Designing a minibinder for an MmcQ/YjbR family protein

A surface that mixes charged groups with aromatic rings sets a binder two tasks at once: covering the rings and finding partners for the polar atoms that lose their water. This site on an MmcQ/YjbR family DNA-binding protein from Opitutaceae is such a surface, with lysines, arginines and acidic residues among tyrosines and histidines, mostly on strands and loops.

Target sequence: MAATLTLVRRLALALPEVTERLCHGTPTFYVRKKLMLRMWEDGETLVCKLPMELRDTLIDEAPDVFSTTDHYRDYPTVLINLNAVSPSVLATRITAAWREVAPAKLVAQHPTLST

Starting minibinder, 94 residues: DEEEEEIEEELEELWDDGYELIEALMGDSKDFNLDVFVHRNKFYIKVDVPDKYLKSAYRLFLRYLRENGLEDKVKVRVYSFDGRRKEEEEEENQ

Predicted structure:
Amino acid sequence: MAATLTLVRRLALALPEVTERLCHGTPTFYVRKKLMLRMWEDGETLVCKLPMELRDTLIDEAPDVFSTTDHYRDYPTVLINLNAVSPSVLATRITAAWREVAPAKLVAQHPTLST
Amino acid sequence: DEEEEEIEEELEELWDDGYELIEALMGDSKDFNLDVFVHRNKFYIKVDVPDKYLKSAYRLFLRYLRENGLEDKVKVRVYSFDGRRKEEEEEENQ
Repeated sequence: MAATLTLVRRLALALPEVTERLCHGTPTFYVRKKLMLRMWEDGETLVCKLPMELRDTLIDEAPDVFSTTDHYRDYPTVLINLNAVSPSVLATRITAAWREVAPAKLVAQHPTLST
Repeated sequence: DEEEEEIEEELEELWDDGYELIEALMGDSKDFNLDVFVHRNKFYIKVDVPDKYLKSAYRLFLRYLRENGLEDKVKVRVYSFDGRRKEEEEEENQ
């Protein structure tokens, strides 16, 4: 549990202007006050921002890693199962969440992170 | 491209306004989430708050939409952390 959150923290806090605070009791990560990642209370599920059109592809390709619920269906997020996701896929998704949420000017200042 | 940039600017304005509103409502408490996005050609404001703020946050954002002429363009959805309850408009023009 702590080791999995430790990896999320390491990956997220390495990104430009990302901060962490508790939001209603769970670790939540922001770039310039905008939510990009949120832990569920179970400590095993990460809510991760992404373009809604990409979500269905991810779920189809790796349903043991990516999911959603009816509650989140119309919200631009995917649920990531931290017990199943590889570190490289997690890093890719966290960086992409930052790229999706961060202001375009900030993203432009870090072209190596746009992949 | 220019349309996408205009949408992004509108999203930022809604977010900035919404953040200011929710901060004024909740004072020192940061126990909320605010997000703004586009879905099916409509703008959404999504707010997560503790249950005790659910109705007041909903009324606050609905008033904001009315005062700015945004009721036809923007939907507000307010969710409670505590019970996963929500408040949303039953009619688009109210």

All structures and effects described here come from computation, and none is measured by experiment. Each step makes replacements in the binder and is compared with the running best, initially the starting design.

Step 1 puts glutamate in place of Lys46, isoleucine in place of Arg77 and lysine in place of Asp82, and computed binding goes down. Position 46 still rests against target Tyr75 and position 77 still grazes target Asp74, but the hydrogen bond from position 82 to target His24 disappears and the binder shifts. Either charge reversal could contribute, though no replacement is isolated.

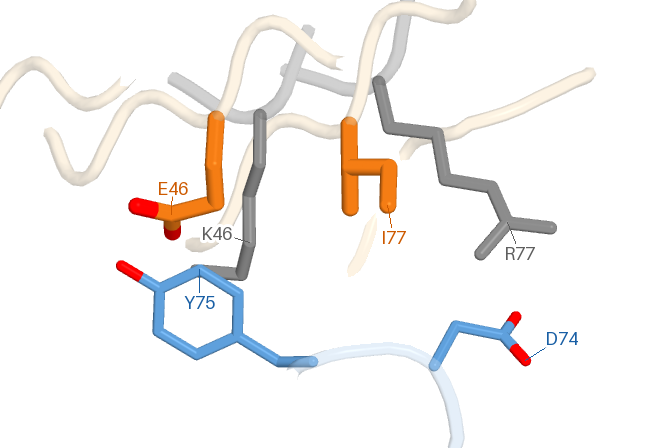
Glutamate in place of Lys46 and isoleucine in place of Arg77 near target Asp74 and Tyr75, with old side chains gray, new ones orange and target residues blue. Throughout, dashed lines are the polar contacts of just the one model drawn; the text counts only contacts that most of the models share.

Step 2, with leucine in place of Glu12 and alanine in place of Asp35, is predicted to bind far more weakly. Glu12, in the first helix, forms a salt bridge with target Lys34, while Asp35, in the first strand, pairs with target Lys49 and hydrogen-bonds to target Tyr75. Nonpolar side chains can do none of this, which may be why the variant cannot be placed reliably on the target.

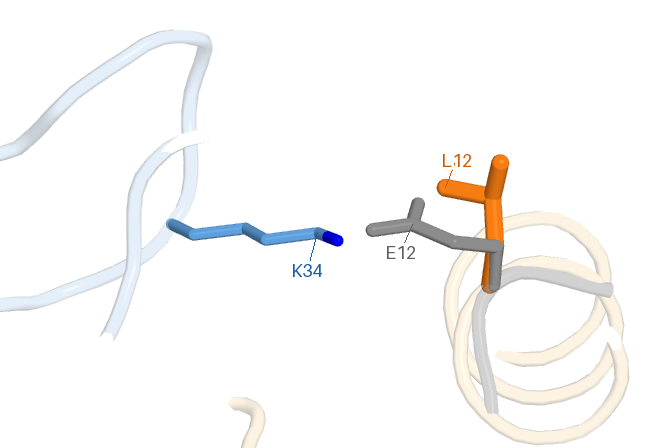
Leucine in place of Glu12 near target Lys34, with the variant laid onto the earlier pose.

In step 3, isoleucine in place of Asn33 and methionine in place of Asp35 make the modelled interaction much weaker. Asn33, also in the first strand, hydrogen-bonds to target Tyr30 and touches target Leu35. The variant's binding geometry is uncertain, but losing two neighboring polar groups is a plausible cause.

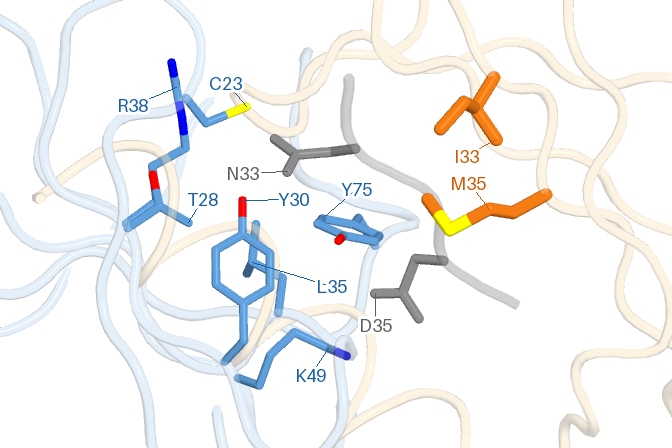
Isoleucine in place of Asn33 and methionine in place of Asp35, overlaid on the earlier pose near target Tyr30, Leu35, Lys49 and Tyr75.

Step 4 combines leucine in place of Phe32, serine in place of Asp35 and methionine in place of Phe81, and comes out far behind in the prediction. Phe32 only brushes the target, whereas Phe81 lies against target Cys23, His24 and Arg38. Again no dependable bound arrangement emerges. Steps 2 to 4 all remove Asp35, suggesting that its carboxylate is an anchor, although each changes something else too.

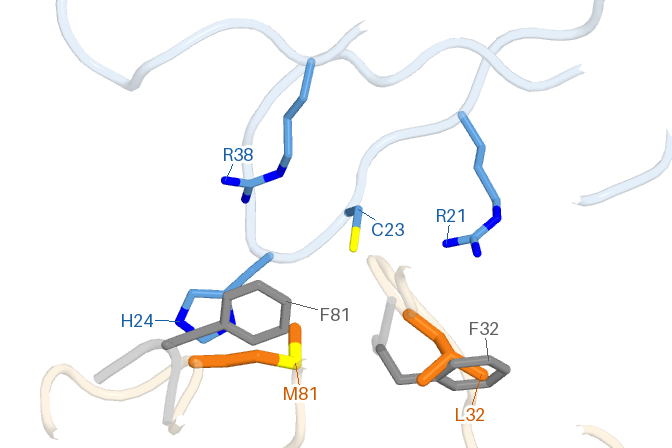
Methionine in place of Phe81 and leucine in place of Phe32, overlaid on the earlier pose near target Arg21, Cys23, His24 and Arg38.

Step 5 puts tyrosine in place of Asp48, leaving computed binding about the same. The aspartate, in the second strand, has no stable partner, while the tyrosine rests on target His71 and hydrogen-bonds to it. The binder also shifts, and the loss of contacts from its Trp15 and Tyr19 to target lysines may offset the gain. The starting design remains the running best.

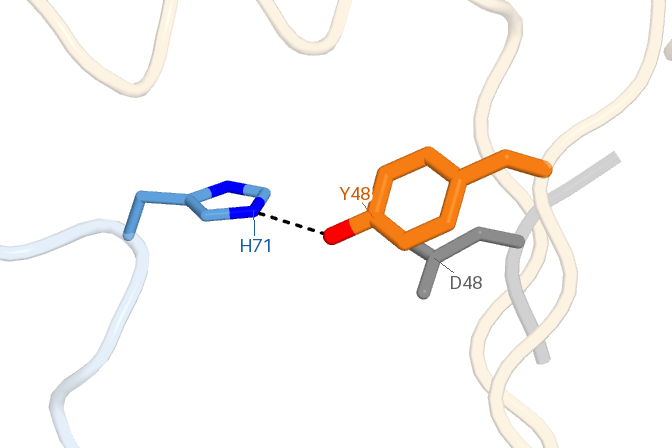
Tyrosine in place of Asp48 beside target His71.

Step 6, with tyrosine in place of Phe37 and arginine in place of Lys46, is predicted to bind more tightly. The ring at position 37, in the first strand, stays against target Tyr75 and Pro76, and the tyrosine adds a hydrogen bond to the backbone of target Asp74. Arg46, in the second strand, keeps the lysine's contact with target Tyr75 and adds hydrogen bonds to the backbone and side chain of target His71. Either may help by adding hydrogen-bond donors to existing packing, and both are carried forward.

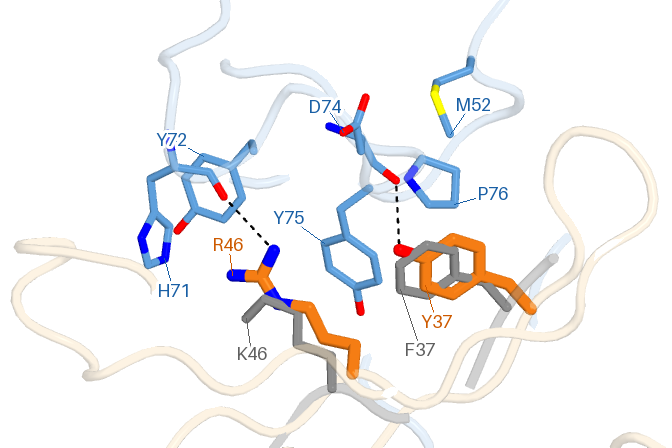
Tyrosine in place of Phe37 and arginine in place of Lys46 near target His71, Asp74, Tyr75 and Pro76.

With glutamate in place of Arg46 in step 7, computed binding goes down sharply. Contact with target Tyr75 survives, but both hydrogen bonds to target His71 vanish. A carboxylate cannot donate to a backbone carbonyl, and its charge may also be unwelcome near target Asp74.

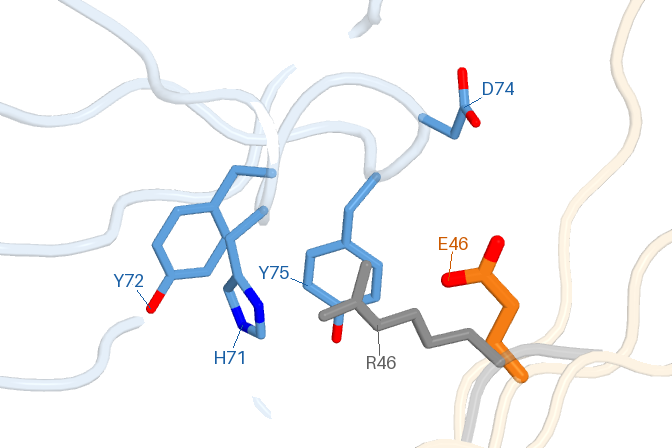
Glutamate in place of Arg46 near target His71, Tyr72, Asp74 and Tyr75.

Step 8 introduces glutamine in place of Lys30, isoleucine in place of Asp31 and phenylalanine in place of Arg46, and the modelled interaction gets much weaker. The binder loop holding positions 30 and 31 loses hydrogen bonds to target Arg21 and His24, and the binder moves. Phe46 meets target Tyr72 and Tyr75 but makes no bond to target His71. The new nonpolar contacts apparently cannot make up for the lost polar ones.

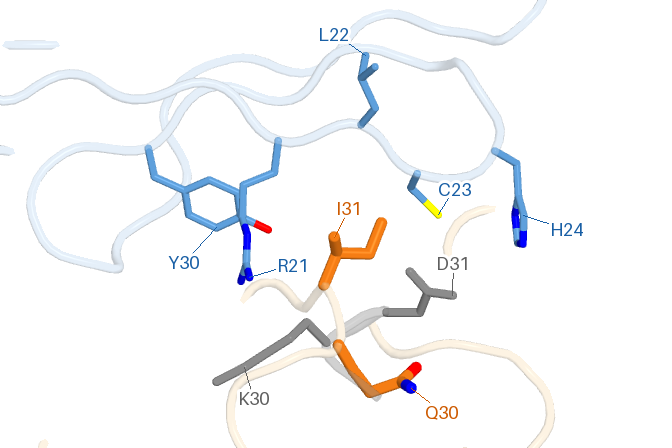
Isoleucine in place of Asp31 and glutamine in place of Lys30 near target Arg21, Cys23 and His24.

In step 9, arginine in place of Tyr19, isoleucine in place of Arg46 and glutamate in place of Tyr79 are predicted to impair binding greatly. Position 19 lets go of target Lys33, and the binder shifts. Glu79 hydrogen-bonds to target His71, where the tyrosine had rested, but Ile46 lacks the arginine's bonds to that histidine, probably a large part of the cost.

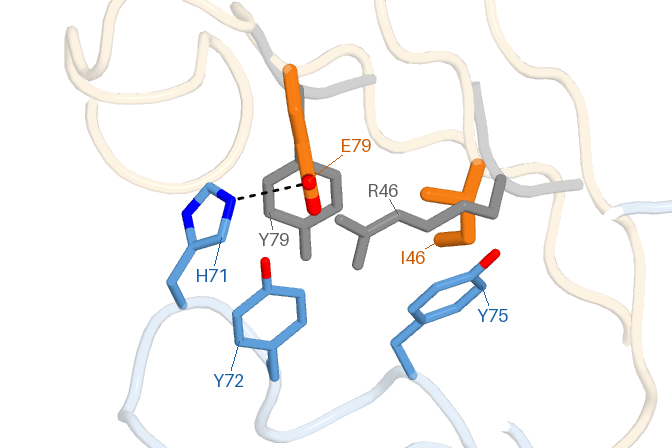
Isoleucine in place of Arg46 and glutamate in place of Tyr79 near target His71, Tyr72 and Tyr75.

Step 10, glutamate in place of His39, comes out behind in the prediction. Both side chains touch target Met52 from the first strand, so the contacts do not explain the result. Repulsion from nearby target Asp74 is one possibility.

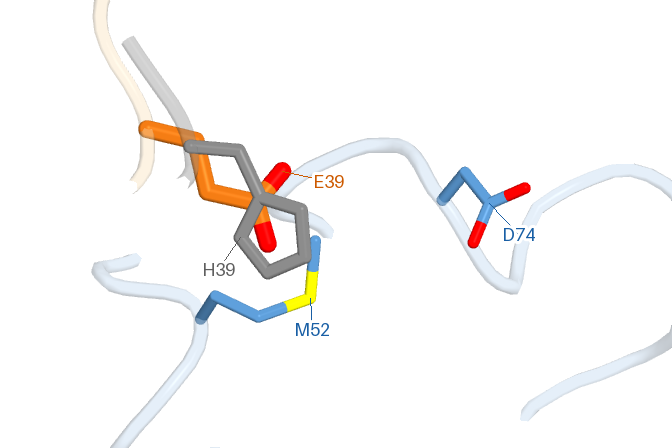
Glutamate in place of His39 near target Met52 and Asp74.

Step 11 puts glutamate in place of Arg84, and computed binding goes up. The arginine, in the third helix, has no lasting contact. The glutamate settles against target Arg38, Trp40 and His71, forming a salt bridge with that arginine and a hydrogen bond to target Tyr72. The backbone of binder Gly83 also gains a bond to target His71. Reversing the charge seems to let this helix approach a positive patch, and Glu84 joins the running best.

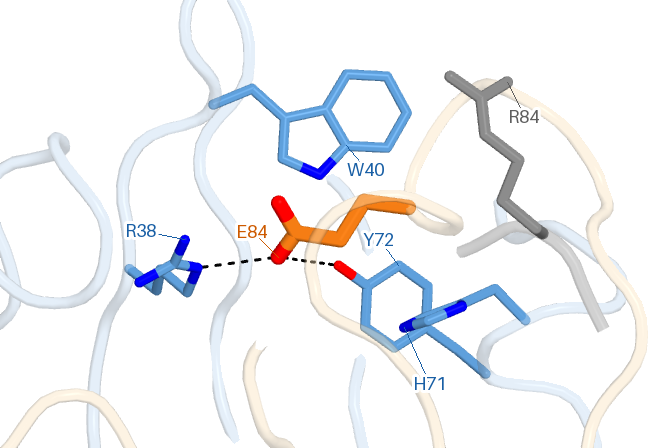
Glutamate in place of Arg84 near target Arg38, Trp40, His71 and Tyr72, with the old binder laid onto the new pose.

Step 12 has valine in place of Asn33, glutamine in place of Arg46 and threonine in place of Glu87, and is predicted to bind far more weakly. Val33 still touches target Leu35 but lacks the bond that Asn33 now makes to target Tyr75. Gln46, although polar, does not bond to target His71. Removing the charge of Glu87 from beside target Asp70 apparently cannot compensate.

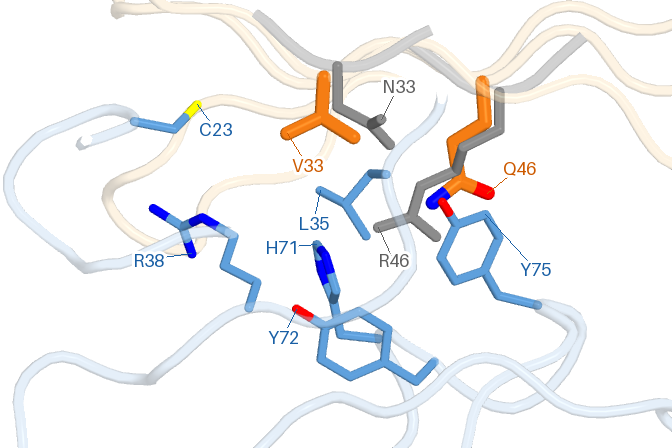
Valine in place of Asn33 and glutamine in place of Arg46 near target Leu35, His71 and Tyr75.

Threonine in place of Ser80, in step 13, makes the modelled interaction weaker. Either residue only skims target His71 from the third strand, but binder Gly83 loses its bond to that histidine, and binder Glu84 loses packing against target Arg38. The branched side chain may disturb the seating of the adjoining helix.

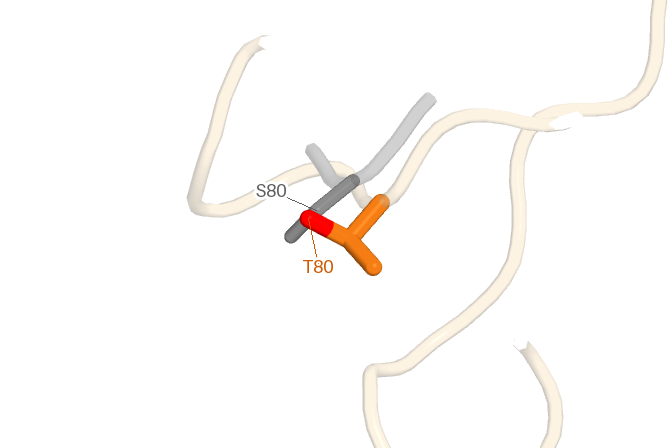
Threonine in place of Ser80, with no target residue close enough to be drawn.

Step 14 puts tryptophan in place of Phe32 and comes out about level in the prediction. Both rings make only glancing contact with target Arg21 and Cys23, so extra bulk in this loop seems to add little. The running best keeps Phe32.

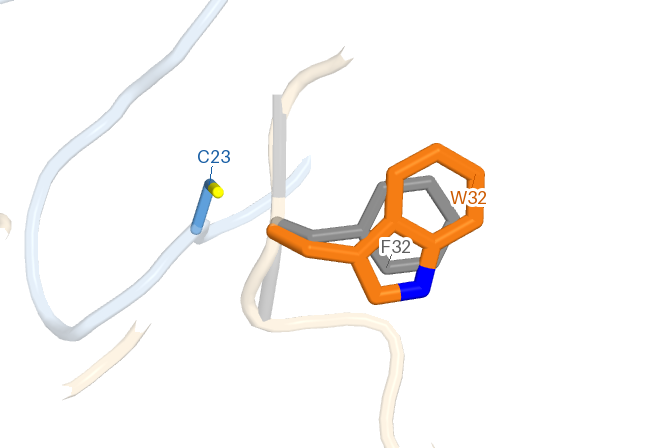
Tryptophan in place of Phe32 near target Cys23.

In step 15, valine in place of Arg46 is predicted to impair binding severely. Valine still touches target Tyr75, but the bonds to target His71 from both position 46 and binder Gly83 are gone. Since valine is neutral, the loss of the arginine itself appears costly, even without an added negative charge.

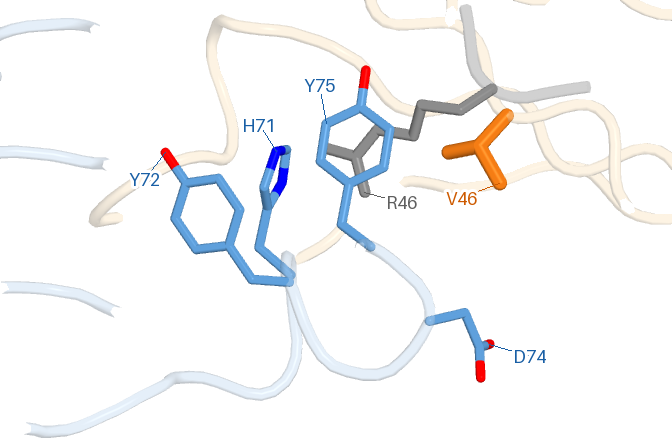
Valine in place of Arg46 near target His71, Tyr72, Asp74 and Tyr75.

Step 16 pairs leucine in place of Arg46 with aspartate in place of Glu84, and computed binding goes down. Leucine retains only the contact with target Tyr75. Aspartate, one methylene shorter than glutamate, seems unable to reach target Arg38 and Tyr72. The contacts do not explain why this pair costs less than valine alone at position 46.

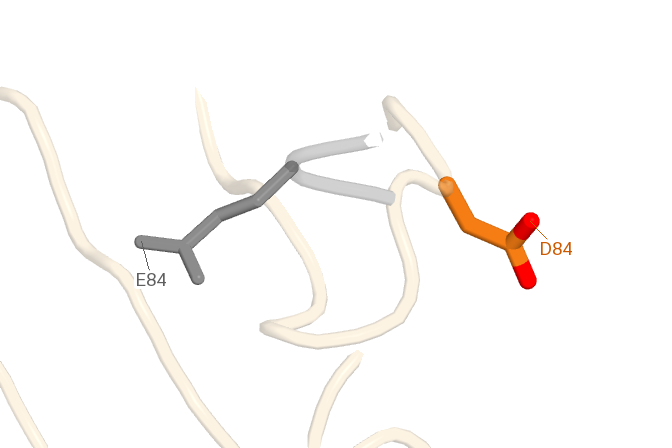
Aspartate in place of Glu84, with the old binder laid onto the new pose and no target residue close enough to be drawn.

Step 17 brings phenylalanine in place of Trp15, leucine in place of Lys30 and tyrosine in place of Asp48, and the modelled interaction gets stronger. Phe15 lies against target Lys33 and Lys34, as the tryptophan did. Leu30 keeps the backbone hydrogen bond to target Arg21, adds packing against it and removes a positive charge nearby. Tyr48 again engages target His71, while binder Arg46 gives up its bond to that side chain and gains a salt bridge with target Asp74. Tyr48 alone makes little difference in step 5, on a different background, so the credit cannot be assigned. All three replacements are kept.

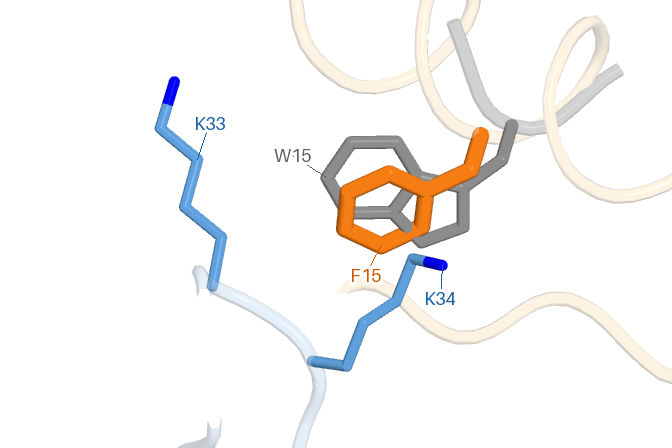
Phenylalanine in place of Trp15 near target Lys33 and Lys34.

The design from step 17 is the overall best, carrying Phe15, Leu30, Tyr37, Arg46, Tyr48 and Glu84. It is predicted to bind far more tightly than the starting design, and its interface is modelled with confidence.

Final sequence: DEEEEEIEEELEELFDDGYELIEALMGDSLDFNLDVYVHRNKFYIRVYVPDKYLKSAYRLFLRYLRENGLEDKVKVRVYSFDGERKEEEEEENQ

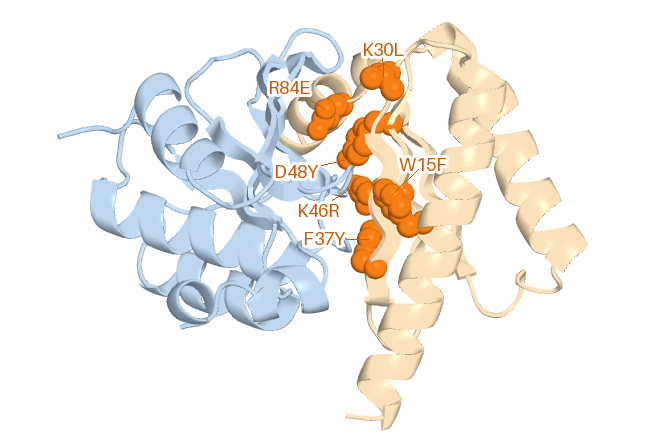
The final complex, with the target pale blue, the binder pale orange and side chains that differ from the start as orange spheres.

The predictions favor a binder that combines packing with hydrogen bonds along the target loop from His71 to Pro76. The clearest preference is for arginine at binder position 46, which lies on target Tyr75 and reaches the backbone of target His71. Every variant that removes it falls behind. Tyrosines at binder positions 37 and 48 suit the same loop, though neither is shown to help alone, and aspartate at 35 appears to anchor the first strand to target Lys49 and Tyr75.

Around this core, the predictions favor glutamate at binder position 84, which in the final model retains its bond to target Tyr72 but not its salt bridge to target Arg38. The best design also has aromatic rings at 15 and 19 against target lysines, leucine at 30 against target Arg21, and Asp31 and Phe81 against target His24. The predictions argue against glutamate at binder positions 39 and 46, threonine at 80, and trading well-paired polar side chains for nonpolar ones.